# Designing a minibinder against a DUF1257 protein

The target was a DUF1257 domain-containing protein from the Terrabacteria group: MSHFTTIRTELRDKEALKKALADLGYSEIEDGHNLPLYGYQGDRRSQTADLVIRRQHVGGASNDVGFALGPDGCYTAIISEFDLHGGFQWNQKRSKLTQRYAFHTIVDTAAQQGWNVAQQEQQQDGTIRVVVQRWR

The starting binder had 66 residues: MEEIIKELLNLGVPKKFEIELDKNNIYVTIPESEIDDPKQYDEIVKKVKKIEKKSKLIKIFVRFEK

Computed backbone of the complex, before any changes:
């Protein structure tokens, strides 16, 4: 049956992760602590997460998709075996998620340090190009 | 990754430059118009090498262009 598995990531920044998920079409994200995860039949599972994409936003046969902040400061994905290949399609989306996360990290960090993002694009091979400029 | 970006944004000399990410490679392109003192070329390369050494996986390449 569709069990939850855990996948460690190197993603640390909650807001950049939420923006990256929104870029992939998952903009409805519950943000909290120890949020329960549910299976596709509406059954509560034993796993909890800090960020949850509820299954109705993922797919018709999908389970909830969770991200839990670990003691190492990195998020762990908590995702069903079904959603690895179907529904969420973690295996297909992981690369683009990481690229969009990196993009948002650059933009957010630049803004925090007083830089303006004058140009931005993502090339067909996945390369992210950002031009930064500051007034002073 | 965040730390590396913060340090690249804090190089001190260029007020405009390009960052390009491709997997674990970062390409930094600095317009020569941003360099006031020829010694700054070596200073920037030195700083970038220091930043690169903080990561096991990330390579950083610096180029200067007209």
């Amino acid at each position: 049956m569709s069990h939850f598995t855990t996948i460690r990531t190197e993603l640390r920044d909650k807001e950049a992760l939420k923006k990256a998920l929104a870029d992939l079409g998952y903009s409805e994200i519950e943000d909290g602590h120890n949020l329960p995860l549910y299976g596709y039949q509406g059954d509560r599972r034993s796993q909890t997460a800090d960020l949850v994409i509820r299954r109705q936003h993922v797919g018709g046969a999908s389970n909830d998709v969770g991200f839990a902040l670990g003691p190492d400061g990195c998020y762990t994905a908590i995702i069903s075996e079904f959603d690895l290949h179907g529904g969420f399609q973690w295996n297909q989306k992981r690369s683009k998620l990481t690229q969009r996360y990196a993009f948002h990290t650059i933009v957010d960090t630049a803004a925090q340090q007083g830089w303006n993002v004058a140009q931005q694009e993502q090339q067909q091979d996945g390369t992210i190009r950002v031009v930064v400029q500051r007034w002073r | 990754m965040e730390e590396i970006i913060k340090e690249l944004l804090n190089l001190g000399v260029p007020k405009k430059f390009e960052i390009e990410l491709d997997k674990n490679n970062i390409y930094v392109t600095i317009p020569e118009s941003e360099i006031d003192d020829p010694k700054q070329y070596d200073e920037i390369v030195k700083k970038v090498k220091k930043i690169e050494k903080k990561s096991k996986l990330i390579k950083i390449f610096v180029r200067f262009e007209k």

The site comprised a target helix (R94 to Q113), a strand (T127 to Q133) and nearby loops. The binder's first helix lay against the target helix, and its first strand paired with the target strand. All structures and effects on binding were computed, and none was tested experimentally.

## 1. K16M

Binder K16, in the first strand, rested against target V131 and Q133. Methionine left predicted binding about the same and was not kept. It touched the same residues, suggesting that the lysine's charge mattered little.

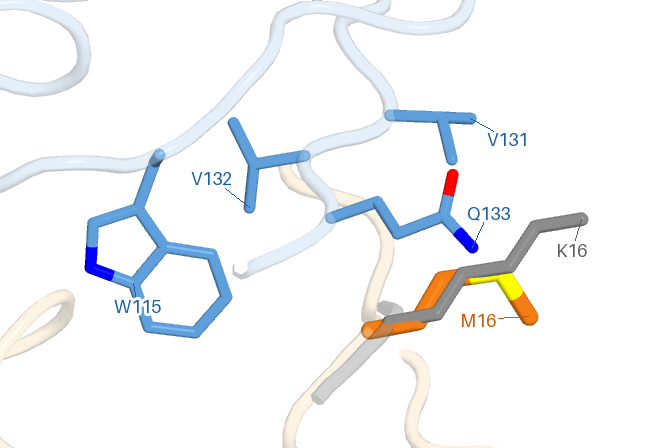
K16M near target V131 and Q133, with the old side chain gray, the new one orange and target residues blue. Dashes in these pictures mark polar contacts in a single prediction; only those that persist from model to model count as bonds in the text.

## 2. E18S

Binder E18 lay against target V131 and formed a salt bridge with R129. The serine design scored level with the start and was set aside. S18 touched only V131, so the salt bridge appeared dispensable.

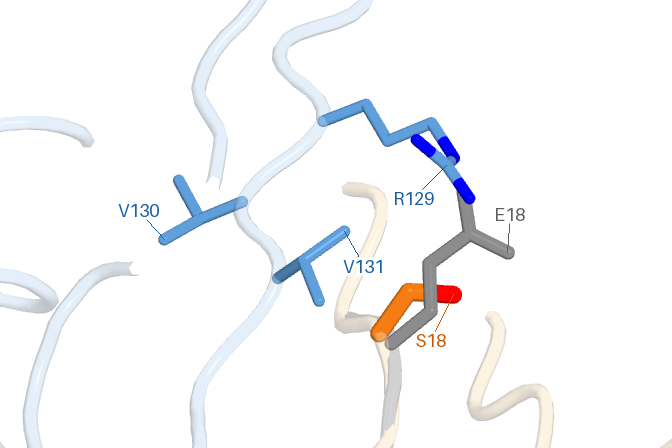
E18S beside target R129 and V131.

## 3. E20T and N24D

Binder strand residue E20 leaned on target R129, while loop residue N24 had no consistent partner. Predicted binding was stronger, making this the best design so far. T20 only grazed the target strand, but D24 hydrogen-bonded to target S95. That bond may have helped, though neither substitution was tried alone.

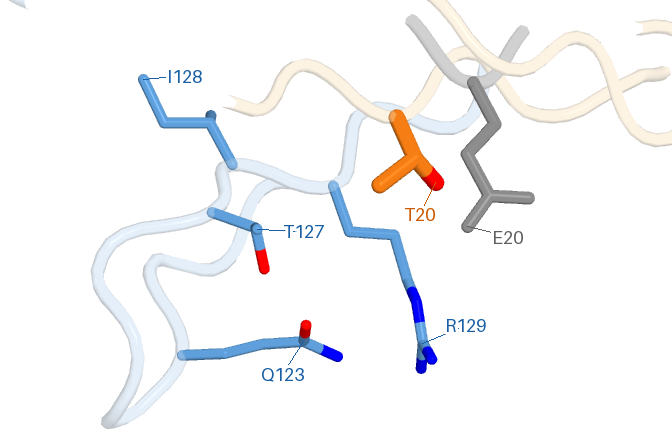
E20T near target T127, I128 and R129.

## 4. P14L and L57M

Binder loop residues P14 and L57 brushed target W115 and E10, respectively. The new design was superior by the score, and both substitutions were carried forward. L14 made a backbone hydrogen bond to target R134, and M57 settled against target E10. Removing proline may have freed the backbone, but either change could have supplied the gain.

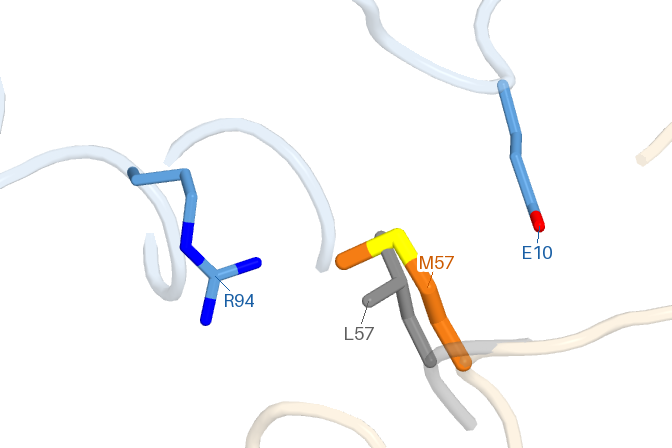
L57M near target E10 and R94.

## 5. L9F

Binder L9, in the first helix, nestled among target T109, A110, W115 and V132. Phenylalanine scored above the best design so far and was kept. It retained those neighbors and, in this model, reached I106, although the backbone bond to W115 disappeared. The larger ring probably filled this mostly nonpolar pocket better.

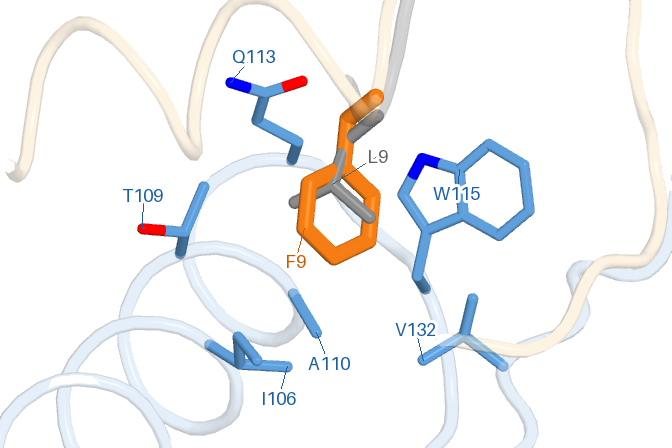
L9F among target I106, T109, A110, W115 and V132.

## 6. N10D and L21A

Binder helix residue N10 skimmed target Q113, while strand residue L21 lay against target A102, F103, I106 and I128. Predicted binding was far weaker, and the pair was dropped. D10 had no steady partner. A21 kept the backbone pairing with I128 but lost the hydrophobic packing and a backbone bond to Q99. The lost packing was the likelier cause, though this design could not separate the substitutions.

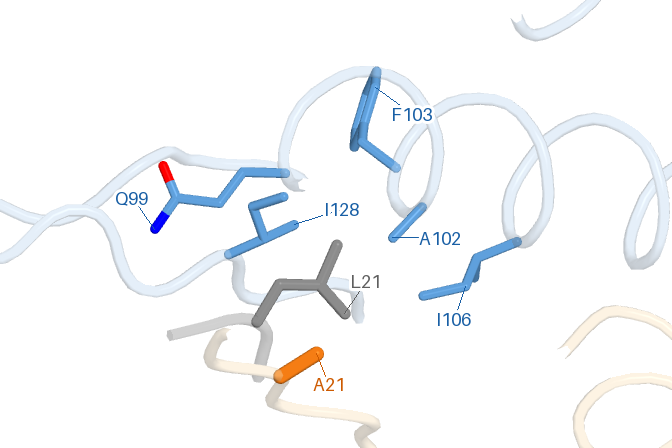
L21A facing target A102, F103, I106 and I128.

## 7. M1F and L21A

Binder M1 rested on target Y101 and A102, and L21 occupied its hydrophobic patch. This combination scored far below the best design so far and was discarded. F1 lay against target A102, T105 and I106, while A21 again held only its backbone pairing. The shared L21A pointed toward position 21.

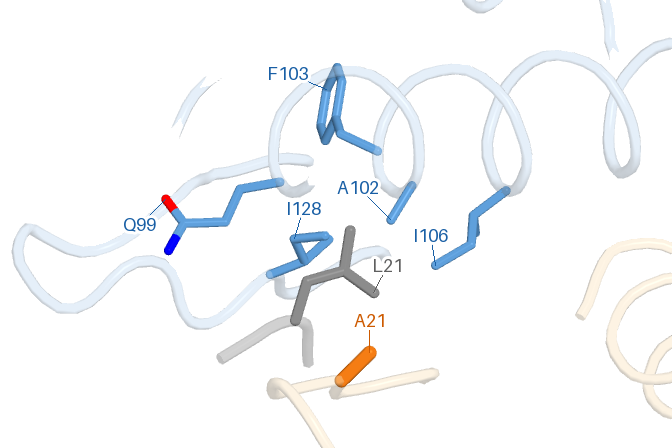
L21A near target Q99, A102, F103 and I106.

## 8. E18I

Binder E18 still formed its salt bridge with target R129. With isoleucine, the score was essentially unchanged, so glutamate stayed. I18 touched target R129 and V131 without the charge pair. As with serine, the position seemed tolerant.

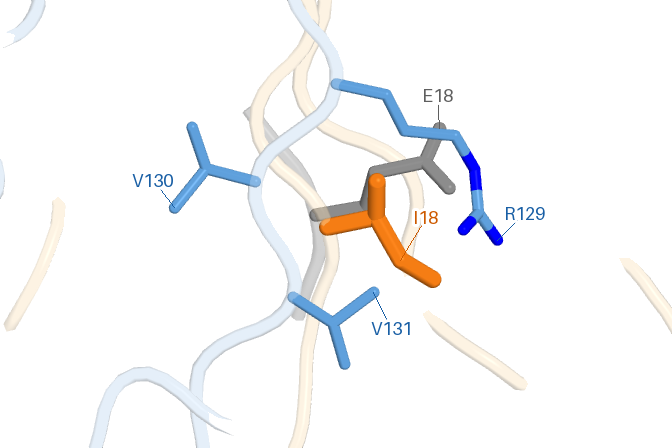
E18I beside target R129 and V131.

## 9. K23G

Binder K23, in the loop after the first strand, touched target S95. Glycine gave stronger predicted binding and joined the best design so far. Its backbone hydrogen-bonded to target Q99, replacing the bond from binder L21. Glycine's flexibility may have let the loop sit more comfortably against the helix.

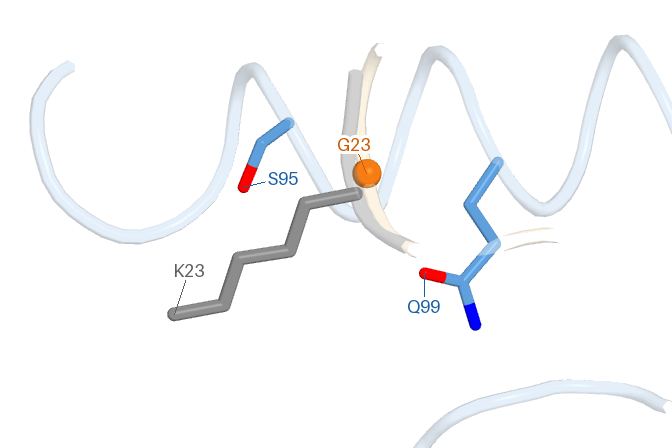
K23G near target S95 and Q99.

## 10. M1Y and M57Y

Binder M1 contacted target Y101 and A102, and M57 contacted target E10 and R94. The double substitution was far inferior by the score and was not retained. Y1 added target L11 and T98 to its neighbors, while Y57 lost R94. Rigid rings may have fitted less well than flexible methionines, but their separate effects were unresolved here.

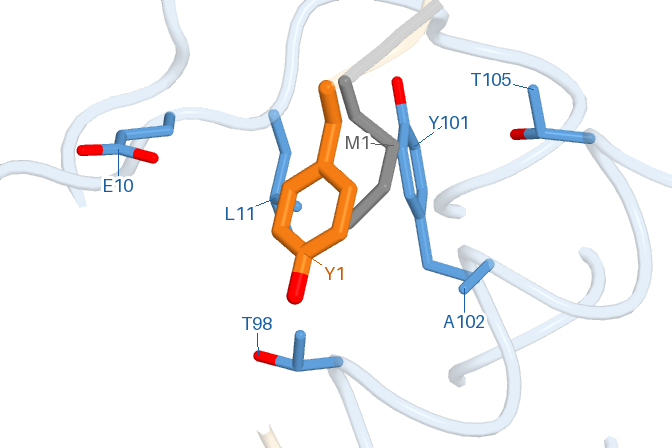
M1Y among target L11, T98, Y101 and A102.

## 11. L14E and I58V

Binder L14 bonded through its backbone to target R134, and loop residue I58 lightly touched target E10 and T98. Predicted binding hardly moved, and neither substitution was adopted. E14 kept the bond and reached target R136, while V58 grazed only T98. A backbone bond can survive a change of side chain, which may explain the tolerance at 14.

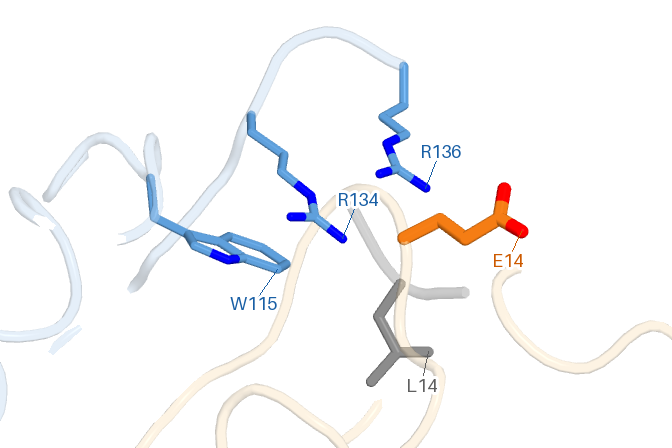
L14E near target W115, R134 and R136.

## 12. K15L and D24E

Binder loop residue K15 paired backbone to backbone with target R134, and D24 by now formed a salt bridge with target R94. The design scored below the best so far and was dropped. The binder shifted, with L15 pairing with target V132 instead, while E24 kept the salt bridge. The altered pairing may have been costly, but neither substitution could be singled out.

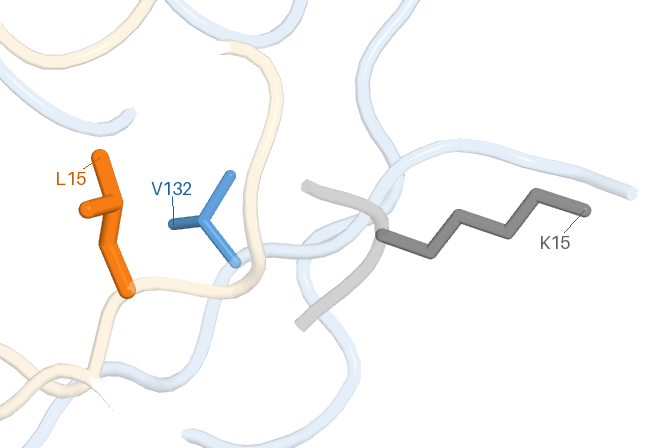
K15L near target V132, with the old binder laid onto the new pose.

## 13. N10R and F17H

Binder N10 barely reached target Q113, while strand residue F17 lay against target W115 and V132. Predicted binding weakened, so both original residues stayed. R10 remained peripheral, H17 kept the same partners, and binder E2 lost hydrogen bonds to target D13 and Y101. Polar histidine may have suited this nonpolar spot less well, though R10 could also have contributed.

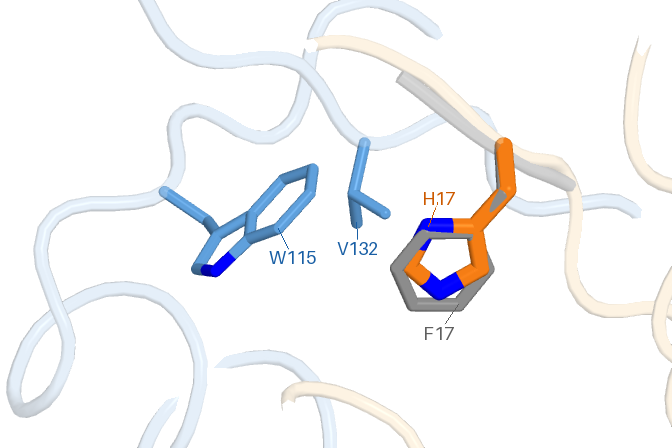
F17H against target W115 and V132.

## 14. M1Y

Binder M1, resting on target Y101 and A102, was now replaced alone. Tyrosine was inferior by the score and was not kept. It added packing on target L11 and T98 and a backbone bond to target E10, while binder I5 lost target T109. These contacts did not readily explain the decline. The larger drop in design 10 suggested that M57Y had carried its own cost.

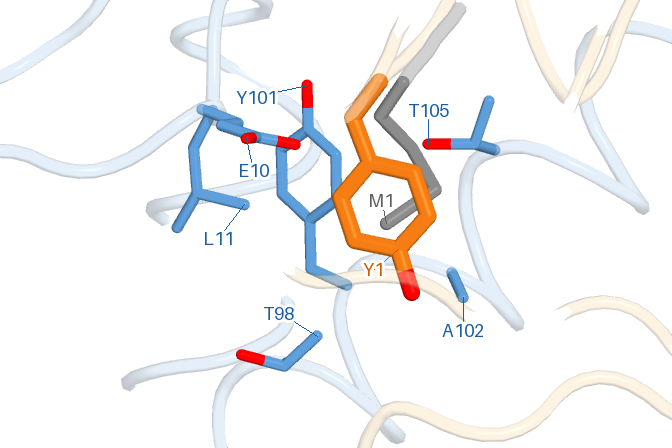
M1Y near target E10, L11, T98, Y101 and A102.

## 15. F9W and L21T

Binder F9 filled the pocket by target W115, and L21 covered target A102, F103 and I106. The pair scored far below the best design so far and was discarded. W9 reached more of the target and hydrogen-bonded to T109, but T21 retained only its backbone pairing with I128. The loss at 21 echoed the alanine designs, leaving tryptophan's own effect unknown.

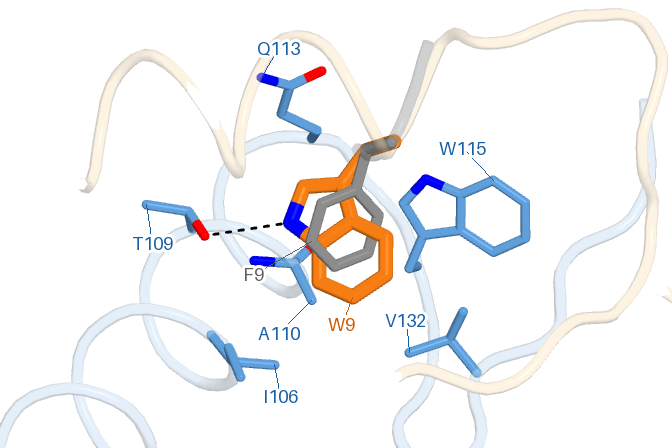
F9W among target I106, T109, A110, Q113, W115 and V132.

## 16. L21H

Binder L21, against target A102, F103 and I106, was this time the only residue changed. Predicted binding was far weaker, and leucine stayed. H21 preserved the backbone pairing but lost the packing, and binder G23 lost its bond to target Q99. Like alanine and threonine, histidine apparently could not replace leucine on this hydrophobic surface.

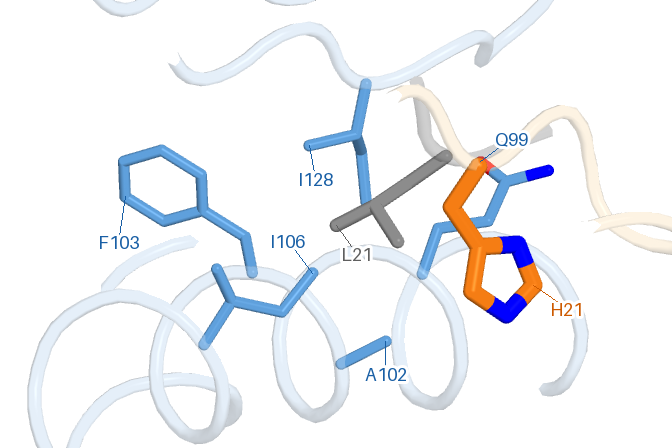
L21H facing target A102, F103, I106 and I128.

## The final design

Design 9 was the best overall, carrying L9F, P14L, E20T, K23G, N24D and L57M. It scored far above the start, with a confidently predicted interface.

Its sequence was: MEEIIKELFNLGVLKKFEITLDGDNIYVTIPESEIDDPKQYDEIVKKVKKIEKKSKMIKIFVRFEK

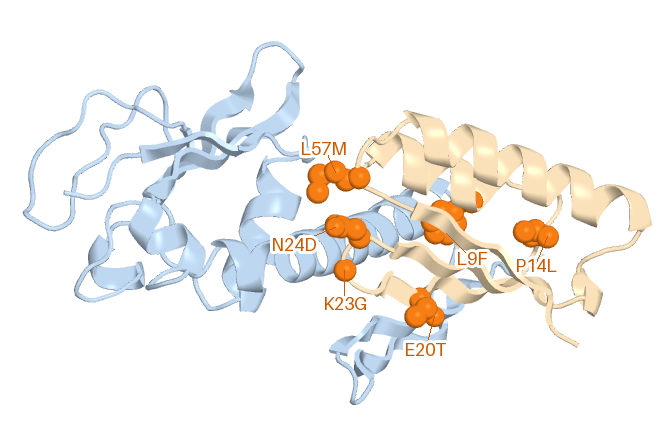
The final complex, with the target pale blue, the binder pale orange and the changed side chains as orange spheres.

## What the target wants from a binder

The predictions favored nonpolar side chains along the target's helix and strand: leucine at binder position 21 against target A102, F103 and I106, and phenylalanine at 9 and, less certainly, 17 against target W115 and V132. Binder I5 and I19 also packed on the helix but were never varied. Backbone bonds from binder residues 15, 17, 19 and 21 ran along the target strand and its adjoining loop.

At the edges, the models favored glycine at binder position 23 and methionine over tyrosine at 1. D24 and M57, both near target R94, had support only from paired substitutions. Positions 16 and 18 tolerated the changes tried.

Above all, the predictions argued against small or polar residues at 21. They also cautioned against shifting the strand pairing, or adding bulk simply to gain contacts.